User: The target is a DUF2218 domain-containing protein from Myxococcus: MGVRTKGRRRLHREGRLFIWWVDAADGPEKVLHVIADDKRFHVQYPLEQPAEEGFLAVVGREFPGLPDAGSCWIRVRVPTWDSTAVGPGFVRRLIDWALTPDKPLLRVDWRGKPEEGGDAPSH

The starting binder is this nanobody: EVQLVESGGGLVQPGRSLTLSCAASGFTISNNIMGWYRQAPGKQRELVAAILGGDTEYADSVKGRFTISRDNAKNSIYLQMNSLRPEDTALYYCAALVTTPEVELYWGQGTQVTVSS

Co-folded model of the target and the binder:
Amino acid sequence: MGVRTKGRRRLHREGRLFIWWVDAADGPEKVLHVIADDKRFHVQYPLEQPAEEGFLAVVGREFPGLPDAGSCWIRVRVPTWDSTAVGPGFVRRLIDWALTPDKPLLRVDWRGKPEEGGDAPSH
Amino acid sequence: EVQLVESGGGLVQPGRSLTLSCAASGFTISNNIMGWYRQAPGKQRELVAAILGGDTEYADSVKGRFTISRDNAKNSIYLQMNSLRPEDTALYYCAALVTTPEVELYWGQGTQVTVSS
Repeated sequence: MGVRTKGRRRLHREGRLFIWWVDAADGPEKVLHVIADDKRFHVQYPLEQPAEEGFLAVVGREFPGLPDAGSCWIRVRVPTWDSTAVGPGFVRRLIDWALTPDKPLLRVDWRGKPEEGGDAPSH
Repeated sequence: EVQLVESGGGLVQPGRSLTLSCAASGFTISNNIMGWYRQAPGKQRELVAAILGGDTEYADSVKGRFTISRDNAKNSIYLQMNSLRPEDTALYYCAALVTTPEVELYWGQGTQVTVSS
């Protein structure tokens, strides 16, 4: 794997390689992308979110605490970070948080609001 | 040093209420995901409720009966437990996912809740 790609940066964590970059994915707002080289871990973090309503979009299949990760986009609330200045330190903290097993998780909808209970419809 | 201290457990009759408290020290709860877990004898520890900011999440088994809340001035979270059932008998733990200086999940020592006639 190459050390450099256009606009993409490498981060090594616990024997794994992650690639991260910032771009305007589908709109004018900047989004931080983080993907493991095996593509199992994949998240997107909108950078200009209100601190008290921030969320992380879970795209890949590897996200402890979300058994249905990878089947659709799932959004989870993130902590209010002390700093959101994008750099290797923030990206490592985001990965550390995302991969923490047994953590409490709060799912949110596309507006960043808590989802209603998610049981299958009754028959 | 991060510490979480639970209190408010006890022995109560079915249908009654209890309020659990968790006082945190060594970090500020307002920016961190906090939660209540419980573990009954011979069972795995399970999440009961979580809170961050104004957002909350509950296990299906407690929805409508339990309410998590926080008081940032007291650096504490609470669990209001209404309509208690024998199945709610467990050791209840406070947990905090602290992100600074490093990400780590901390646990209290637990407070016992026993619901019995």

How does it sit on the target?

Reply: It lies mostly against loops. Numbering each chain sequentially, CDR1 places Asn31 against target Thr80 and Ile33 against target Pro104 and Leu106. CDR2 also covers Leu106, and its Asp55 forms a salt bridge with target Arg77. CDR3 reaches a target helix bearing Arg93, Asp96 and Trp97, while framework Tyr37 hydrogen-bonds to the backbone of target Asp102. All structures and binding effects here are computed, not measured.

User: Binder Val103 rests on target Arg93, Asp96 and Trp97. Would swapping the starting design for V103N improve binding?

Reply: No, it is a predicted setback, so the start remains the parent, the design each mutant is built on. No reliable pose emerges. Asparagine is probably too polar to replace valine against a tryptophan ring.

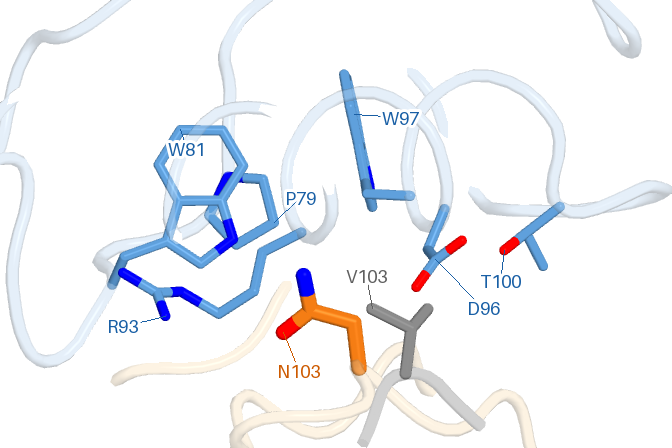
V103N near target Arg93, Asp96 and Trp97, with the old side chain gray, the new one orange and target residues blue. Dashes in these pictures mark polar contacts in a single prediction; the text counts only contacts that most of the models share.

User: Binder Leu52 lies against target Arg77. Is binding preserved in L52W?

Reply: No, predicted binding is reduced. The mutant cannot be placed with confidence, but the much larger indole may not fit where leucine does.

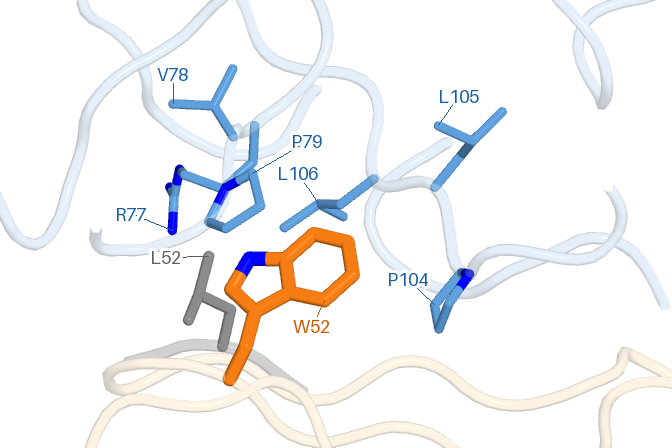
L52W beside target Arg77, Val78 and Pro79.

User: Binder Glu57 contacts target Leu106. Does E57Q hold the target more firmly?

Reply: Yes, it is predicted to bind more firmly and becomes the parent. Gln57 keeps that contact, meets target Arg107 and hydrogen-bonds to its backbone, while binder Tyr37 picks up target Pro104. The amide can donate a hydrogen bond, and shedding a negative charge near target Glu115 and Asp119 may also help.

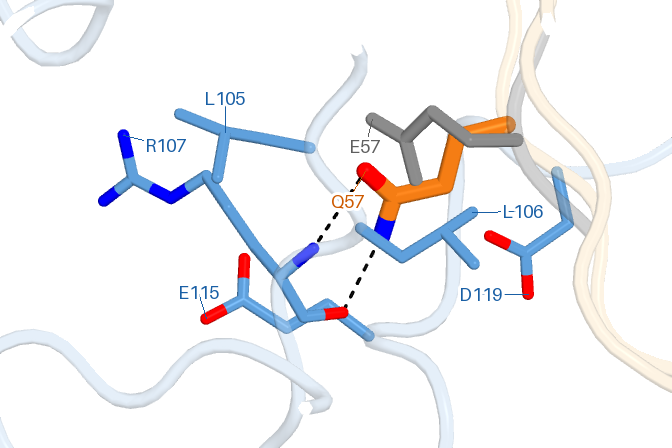
E57Q with target Leu106, Arg107, Glu115 and Asp119.

User: Binder Pro101 only grazes target Arg93. Can P101D be regarded as beneficial?

Reply: No, it is predicted to be detrimental. Aspartate also just brushes Arg93, forming no salt bridge, and binder Thr100 loses its hydrogen bond to target Asp82. Proline may be holding CDR3 in a useful shape.

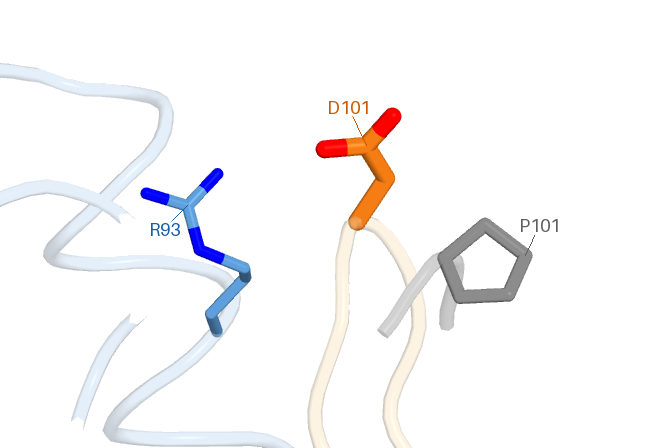
P101D next to target Arg93.

User: Binder Gln57 touches target Leu106 and Arg107, bonding to the latter's backbone. Is Q57D worse than the parent?

Reply: Yes, far worse in the prediction, with no dependable pose. Aspartate restores the negative charge, is shorter and cannot donate a hydrogen bond, any of which could contribute.

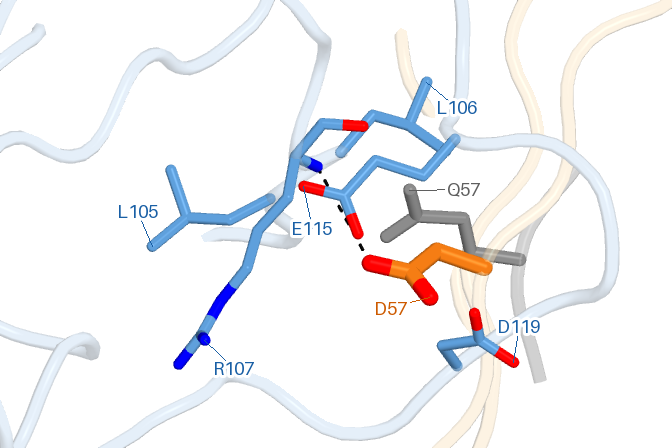
Q57D among target Leu106, Arg107 and Asp119.

User: Binder Thr56 skims target Leu106 and Asp119, and binder Thr99 sits on target Pro79 and Trp81. Would moving to T56V/T99A be an improvement?

Reply: No, a setback is predicted. Val56 lightly touches target Leu106 and Pro114, and Ala99 keeps both partners. These contacts do not explain the decline, and neither substitution can be singled out.

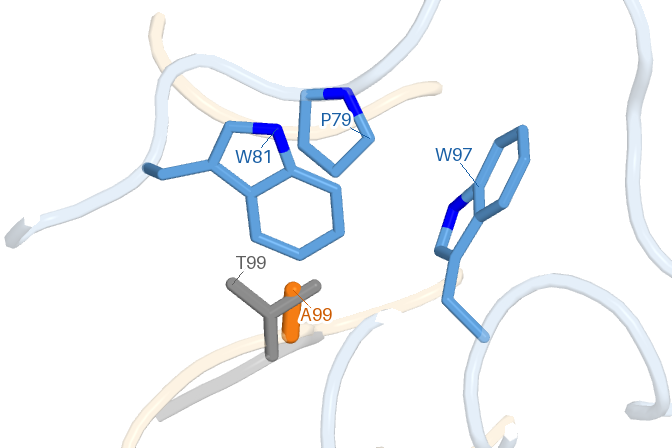
T99A against target Pro79, Trp81 and Trp97.

User: Binder Gly53 has no stable contact, while Gln57 still engages target Leu106 and Arg107. Is binding preserved in G53F/Q57R?

Reply: Preserved and greatly improved, by prediction, making this the parent. Phe53 lies against target Glu52, Arg77 and Pro79, and Arg57 trades glutamine's contacts for a hydrogen bond to the backbone of target Leu105. Binder Asn31 and Tyr37 lose hydrogen bonds to the target backbone, binder Ala50 leaves target Leu106, and binder Asp60 approaches the like-charged target Asp119. The new aromatic packing plausibly outweighs these costs, though this mutant does not separate the two substitutions.

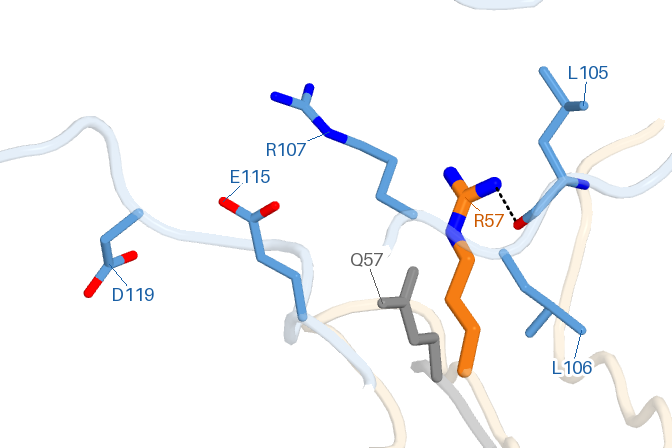
Q57R beside target Leu105, Leu106 and Arg107.

User: With binder Phe53 spanning target Glu52, Arg77 and Pro79, does F53I give a firmer hold?

Reply: No, the computed hold is far less firm, and the pose is uncertain. A short, branched side chain probably cannot cover the surface that a flat ring does.

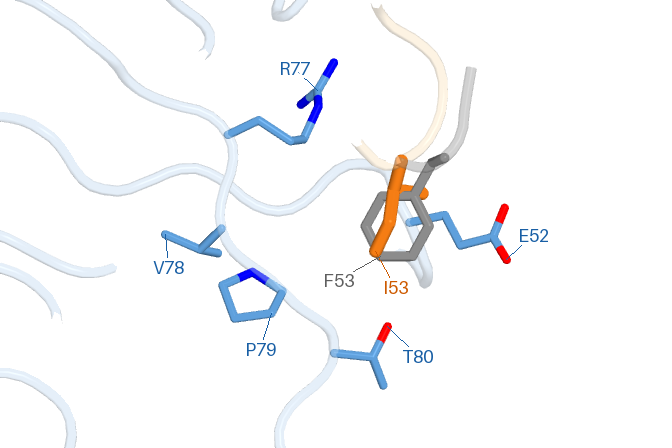
F53I laid onto the parent's pose, near target Glu52, Arg77 and Pro79.

User: Binder Leu52 now touches target Arg77, Val78 and Leu106. Binder Asp55 pairs with that arginine and contacts target Leu106 and Pro114. Is L52F/D55I beneficial?

Reply: No, it is predicted to be highly detrimental and yields no trustworthy pose. Isoleucine cannot form the salt bridge, and phenylalanine may crowd position 52, as suspected for tryptophan. Their shares of the loss are unknown.

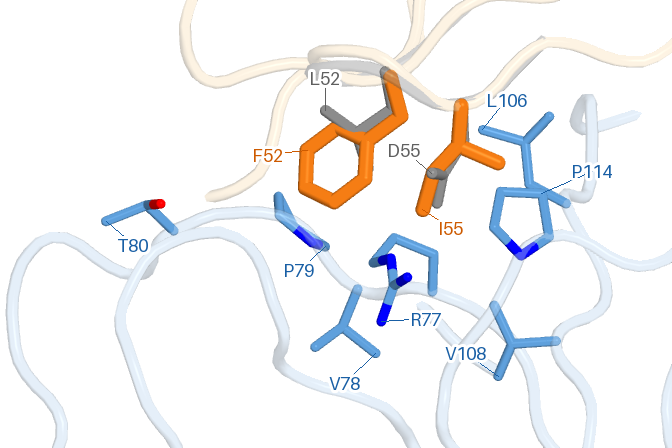
L52F/D55I overlaid on the parent's pose, with target Arg77, Val78, Leu106 and Pro114.

User: Binder Ile33 meets target Pro104 and Leu106, and binder Val103 meets the target helix. Does I33W/V103S bind worse than the parent?

Reply: Yes, it is predicted to be far worse, with its placement unresolved. Tryptophan may be too bulky, and serine, like asparagine earlier, makes position 103 polar. Either or both could be responsible.

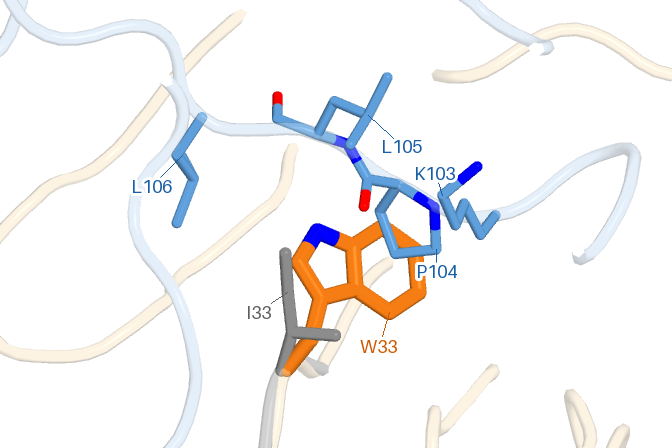
I33W laid onto the parent's pose, by target Pro104, Leu105 and Leu106.

User: Binder Thr99 rests on target Pro79 and Trp81. Would replacing the parent with T99L help?

Reply: No, a large setback is expected, and no convincing pose is found. The space beside those rings may suit compact threonine but not the longer leucine.

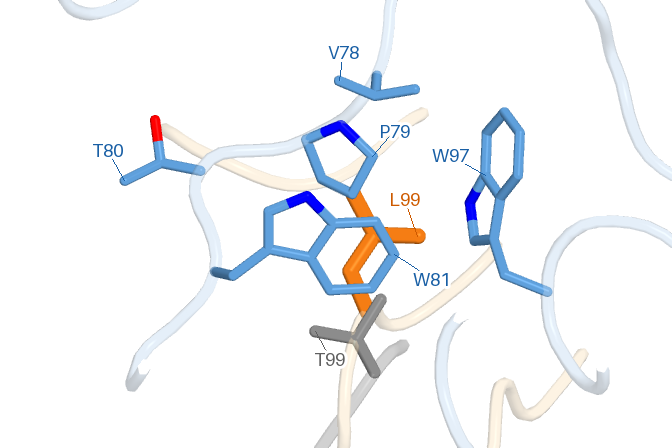
T99L superimposed on the parent's pose, near target Pro79 and Trp81.

User: The binder's Leu105 leans on target Thr100 and Asp102. Is binding maintained with L105E?

Reply: No, predicted binding falls sharply. There is no reliable structure to inspect, but replacing a nonpolar contact with a carboxylate beside target Asp102 likely causes repulsion.

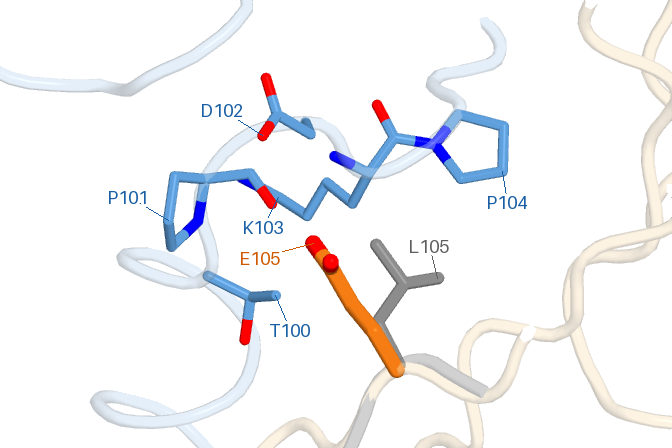
L105E laid onto the parent's pose, beside target Thr100 and Asp102.

User: Binder Arg57 hydrogen-bonds to the backbone of target Leu105. Does R57H leave the target more firmly bound?

Reply: Yes, more firmly as modelled, and it becomes the parent. His57 only brushes target Leu105 and Leu106. However, binder Asn31 and Leu52 gain contact with target Pro79, Asn31 hydrogen-bonds to the backbone of target Thr80, and binder Asp60 no longer sits close to target Asp119. Binder Leu52 does lose target Leu106, and binder Thr99 loses target Pro79. The benefit seems indirect, perhaps from the neighbours settling better.

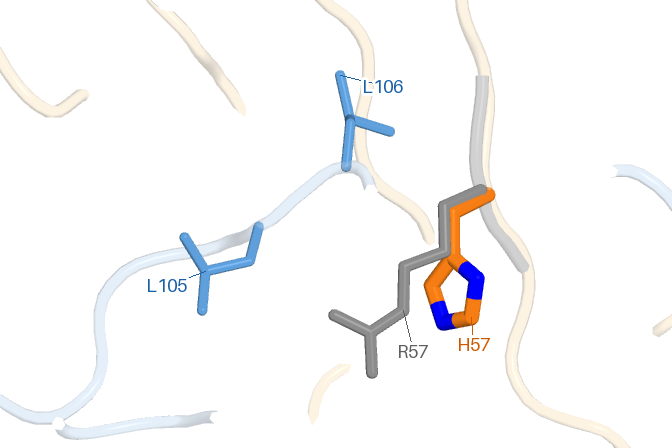
R57H next to target Leu105 and Leu106.

User: Binder Phe53 still covers target Glu52, Arg77 and Pro79. Does F53Y count as beneficial?

Reply: No, it is predicted to be inconsequential, so the parent keeps phenylalanine. Tyrosine retains those contacts and adds hydrogen bonding to target Thr80, including its backbone, while binder Asn31 loses target Pro79. The new bonds may merely repay the cost of taking the hydroxyl out of water.

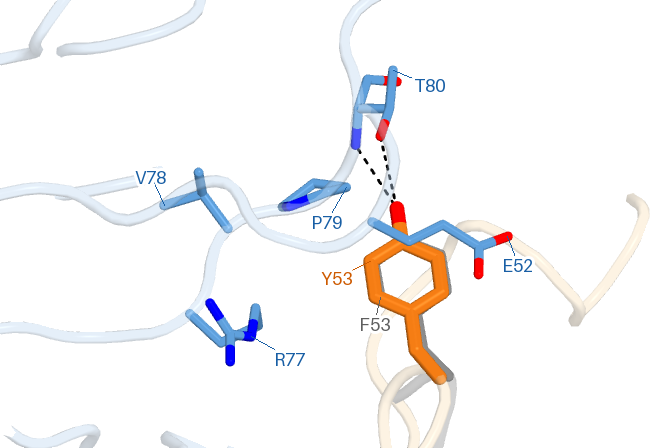
F53Y with target Glu52, Arg77, Pro79 and Thr80.

User: F53L replaces the same ring on that patch. Is this mutant worse than the parent?

Reply: Yes, computed binding is far worse. Leu53 reaches only target Glu52, and binder Asn31 loses its contact with target Pro79 and its bond to the Thr80 backbone. As with isoleucine, hydrophobicity without a ring appears insufficient.

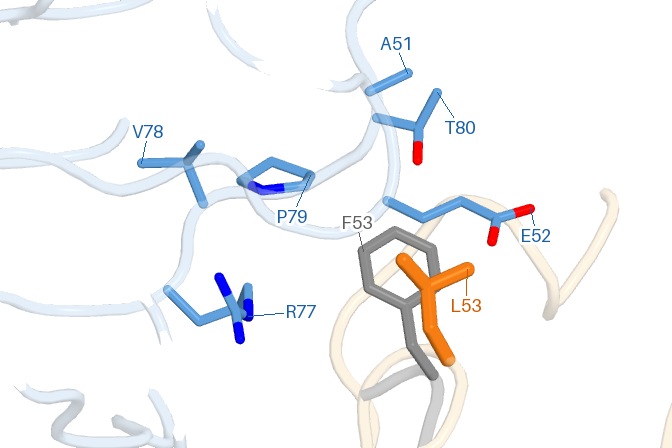
F53L near target Glu52, Arg77 and Pro79.

User: In this parent, binder Ala50 touches target Leu106. Would switching to A50L be an improvement?

Reply: No, it is a major predicted setback. Leu50 meets target Pro104 and Leu105 instead, and the pose shifts. Binder Ile33 loses target Leu105, and target Pro79 contacts binder Thr99 in place of Asn31. The extra bulk probably pushes the nanobody out of position.

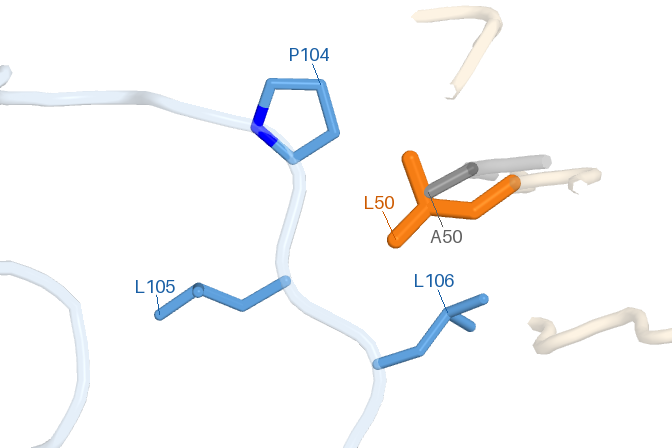
A50L against target Pro104, Leu105 and Leu106.

User: Binder Ile33 lies along target Pro104, Leu105 and Leu106. Is binding preserved in I33M?

Reply: No, it is expected to weaken. Met33 keeps Pro104 and Leu106 but misses Leu105. Binder Phe53 exchanges target Arg77 for Thr80, and binder Asn31 loses target Pro79. Branched isoleucine may fit this loop more snugly than flexible methionine.

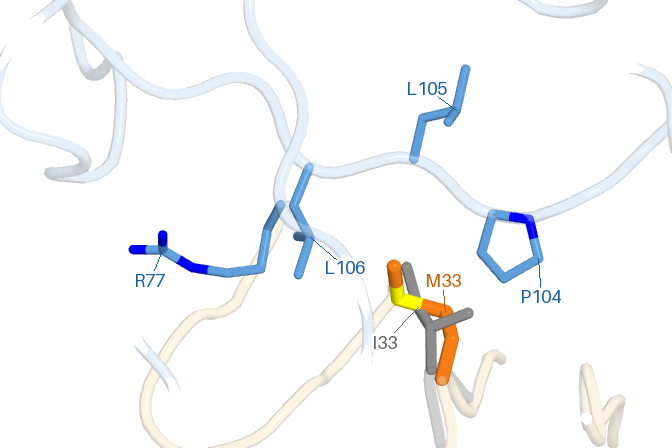
I33M with target Arg77, Pro104, Leu105 and Leu106.

User: Binder Phe53 sits on target Glu52, Arg77 and Pro79, and binder His57 grazes target Leu105 and Leu106. Does F53E/H57L grip more firmly?

Reply: No, far less firmly in the prediction. Leu57 contacts target Leu106, but Glu53 hardly reaches target Glu52 and Thr80, and binder Asn31 comes away from target Pro79 and Thr80. Replacing the ring with an acid near another acid is a plausible cause, although H57L may contribute.

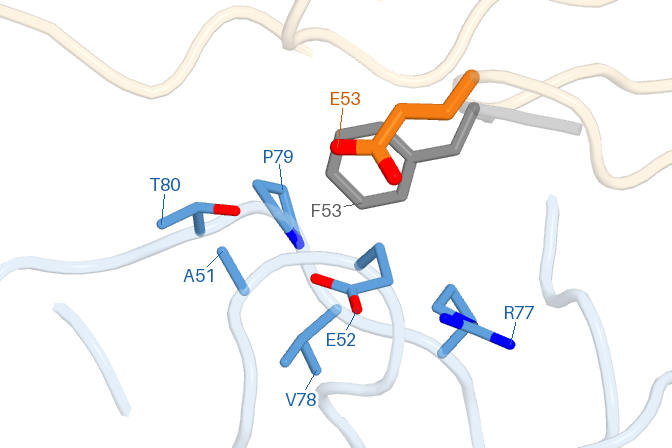
F53E near target Glu52, Arg77, Pro79 and Thr80.

User: Which design ranks highest overall, and what does this target want from a binder?

Reply: The best carries G53F/E57H relative to the start and is predicted to bind far better, with a confidently modelled interface. Its sequence is: EVQLVESGGGLVQPGRSLTLSCAASGFTISNNIMGWYRQAPGKQRELVAAILFGDTHYADSVKGRFTISRDNAKNSIYLQMNSLRPEDTALYYCAALVTTPEVELYWGQGTQVTVSS

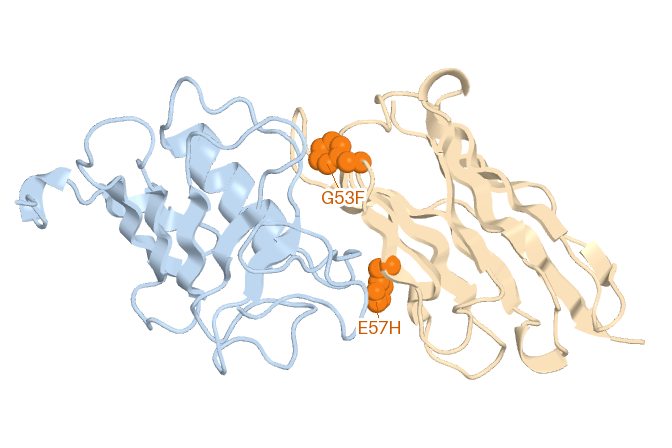
The final complex, with the target pale blue, the binder pale orange and the G53F/E57H side chains as orange spheres.

The predictions favor an aromatic ring at binder position 53, phenylalanine or tyrosine, over target Glu52, Arg77 and Pro79. Aliphatic replacements fare far worse. Around the ring, binder Asn31 holds target Pro79 and Thr80, while binder Leu52 and the acidic Asp55 engage target Arg77.

Along the target loop from Pro104 to Leu106, they favor a branched Ile33 and a small Ala50 on the binder. At nearby binder position 57, histidine outranks arginine, and glutamine outranks either acid.

In CDR3, the favored design keeps nonpolar Leu97 and Val103 against target Trp97, and its own Leu105 against target Thr100 and Asp102, with framework Tyr37 bonding to the Asp102 backbone. It also keeps its compact Thr99 and its Pro101, which may shape the loop.

On the binder, the predictions argue against extra bulk at 50, 52 and 99, polar side chains at 103, and negative charge at 57, 101 and 105.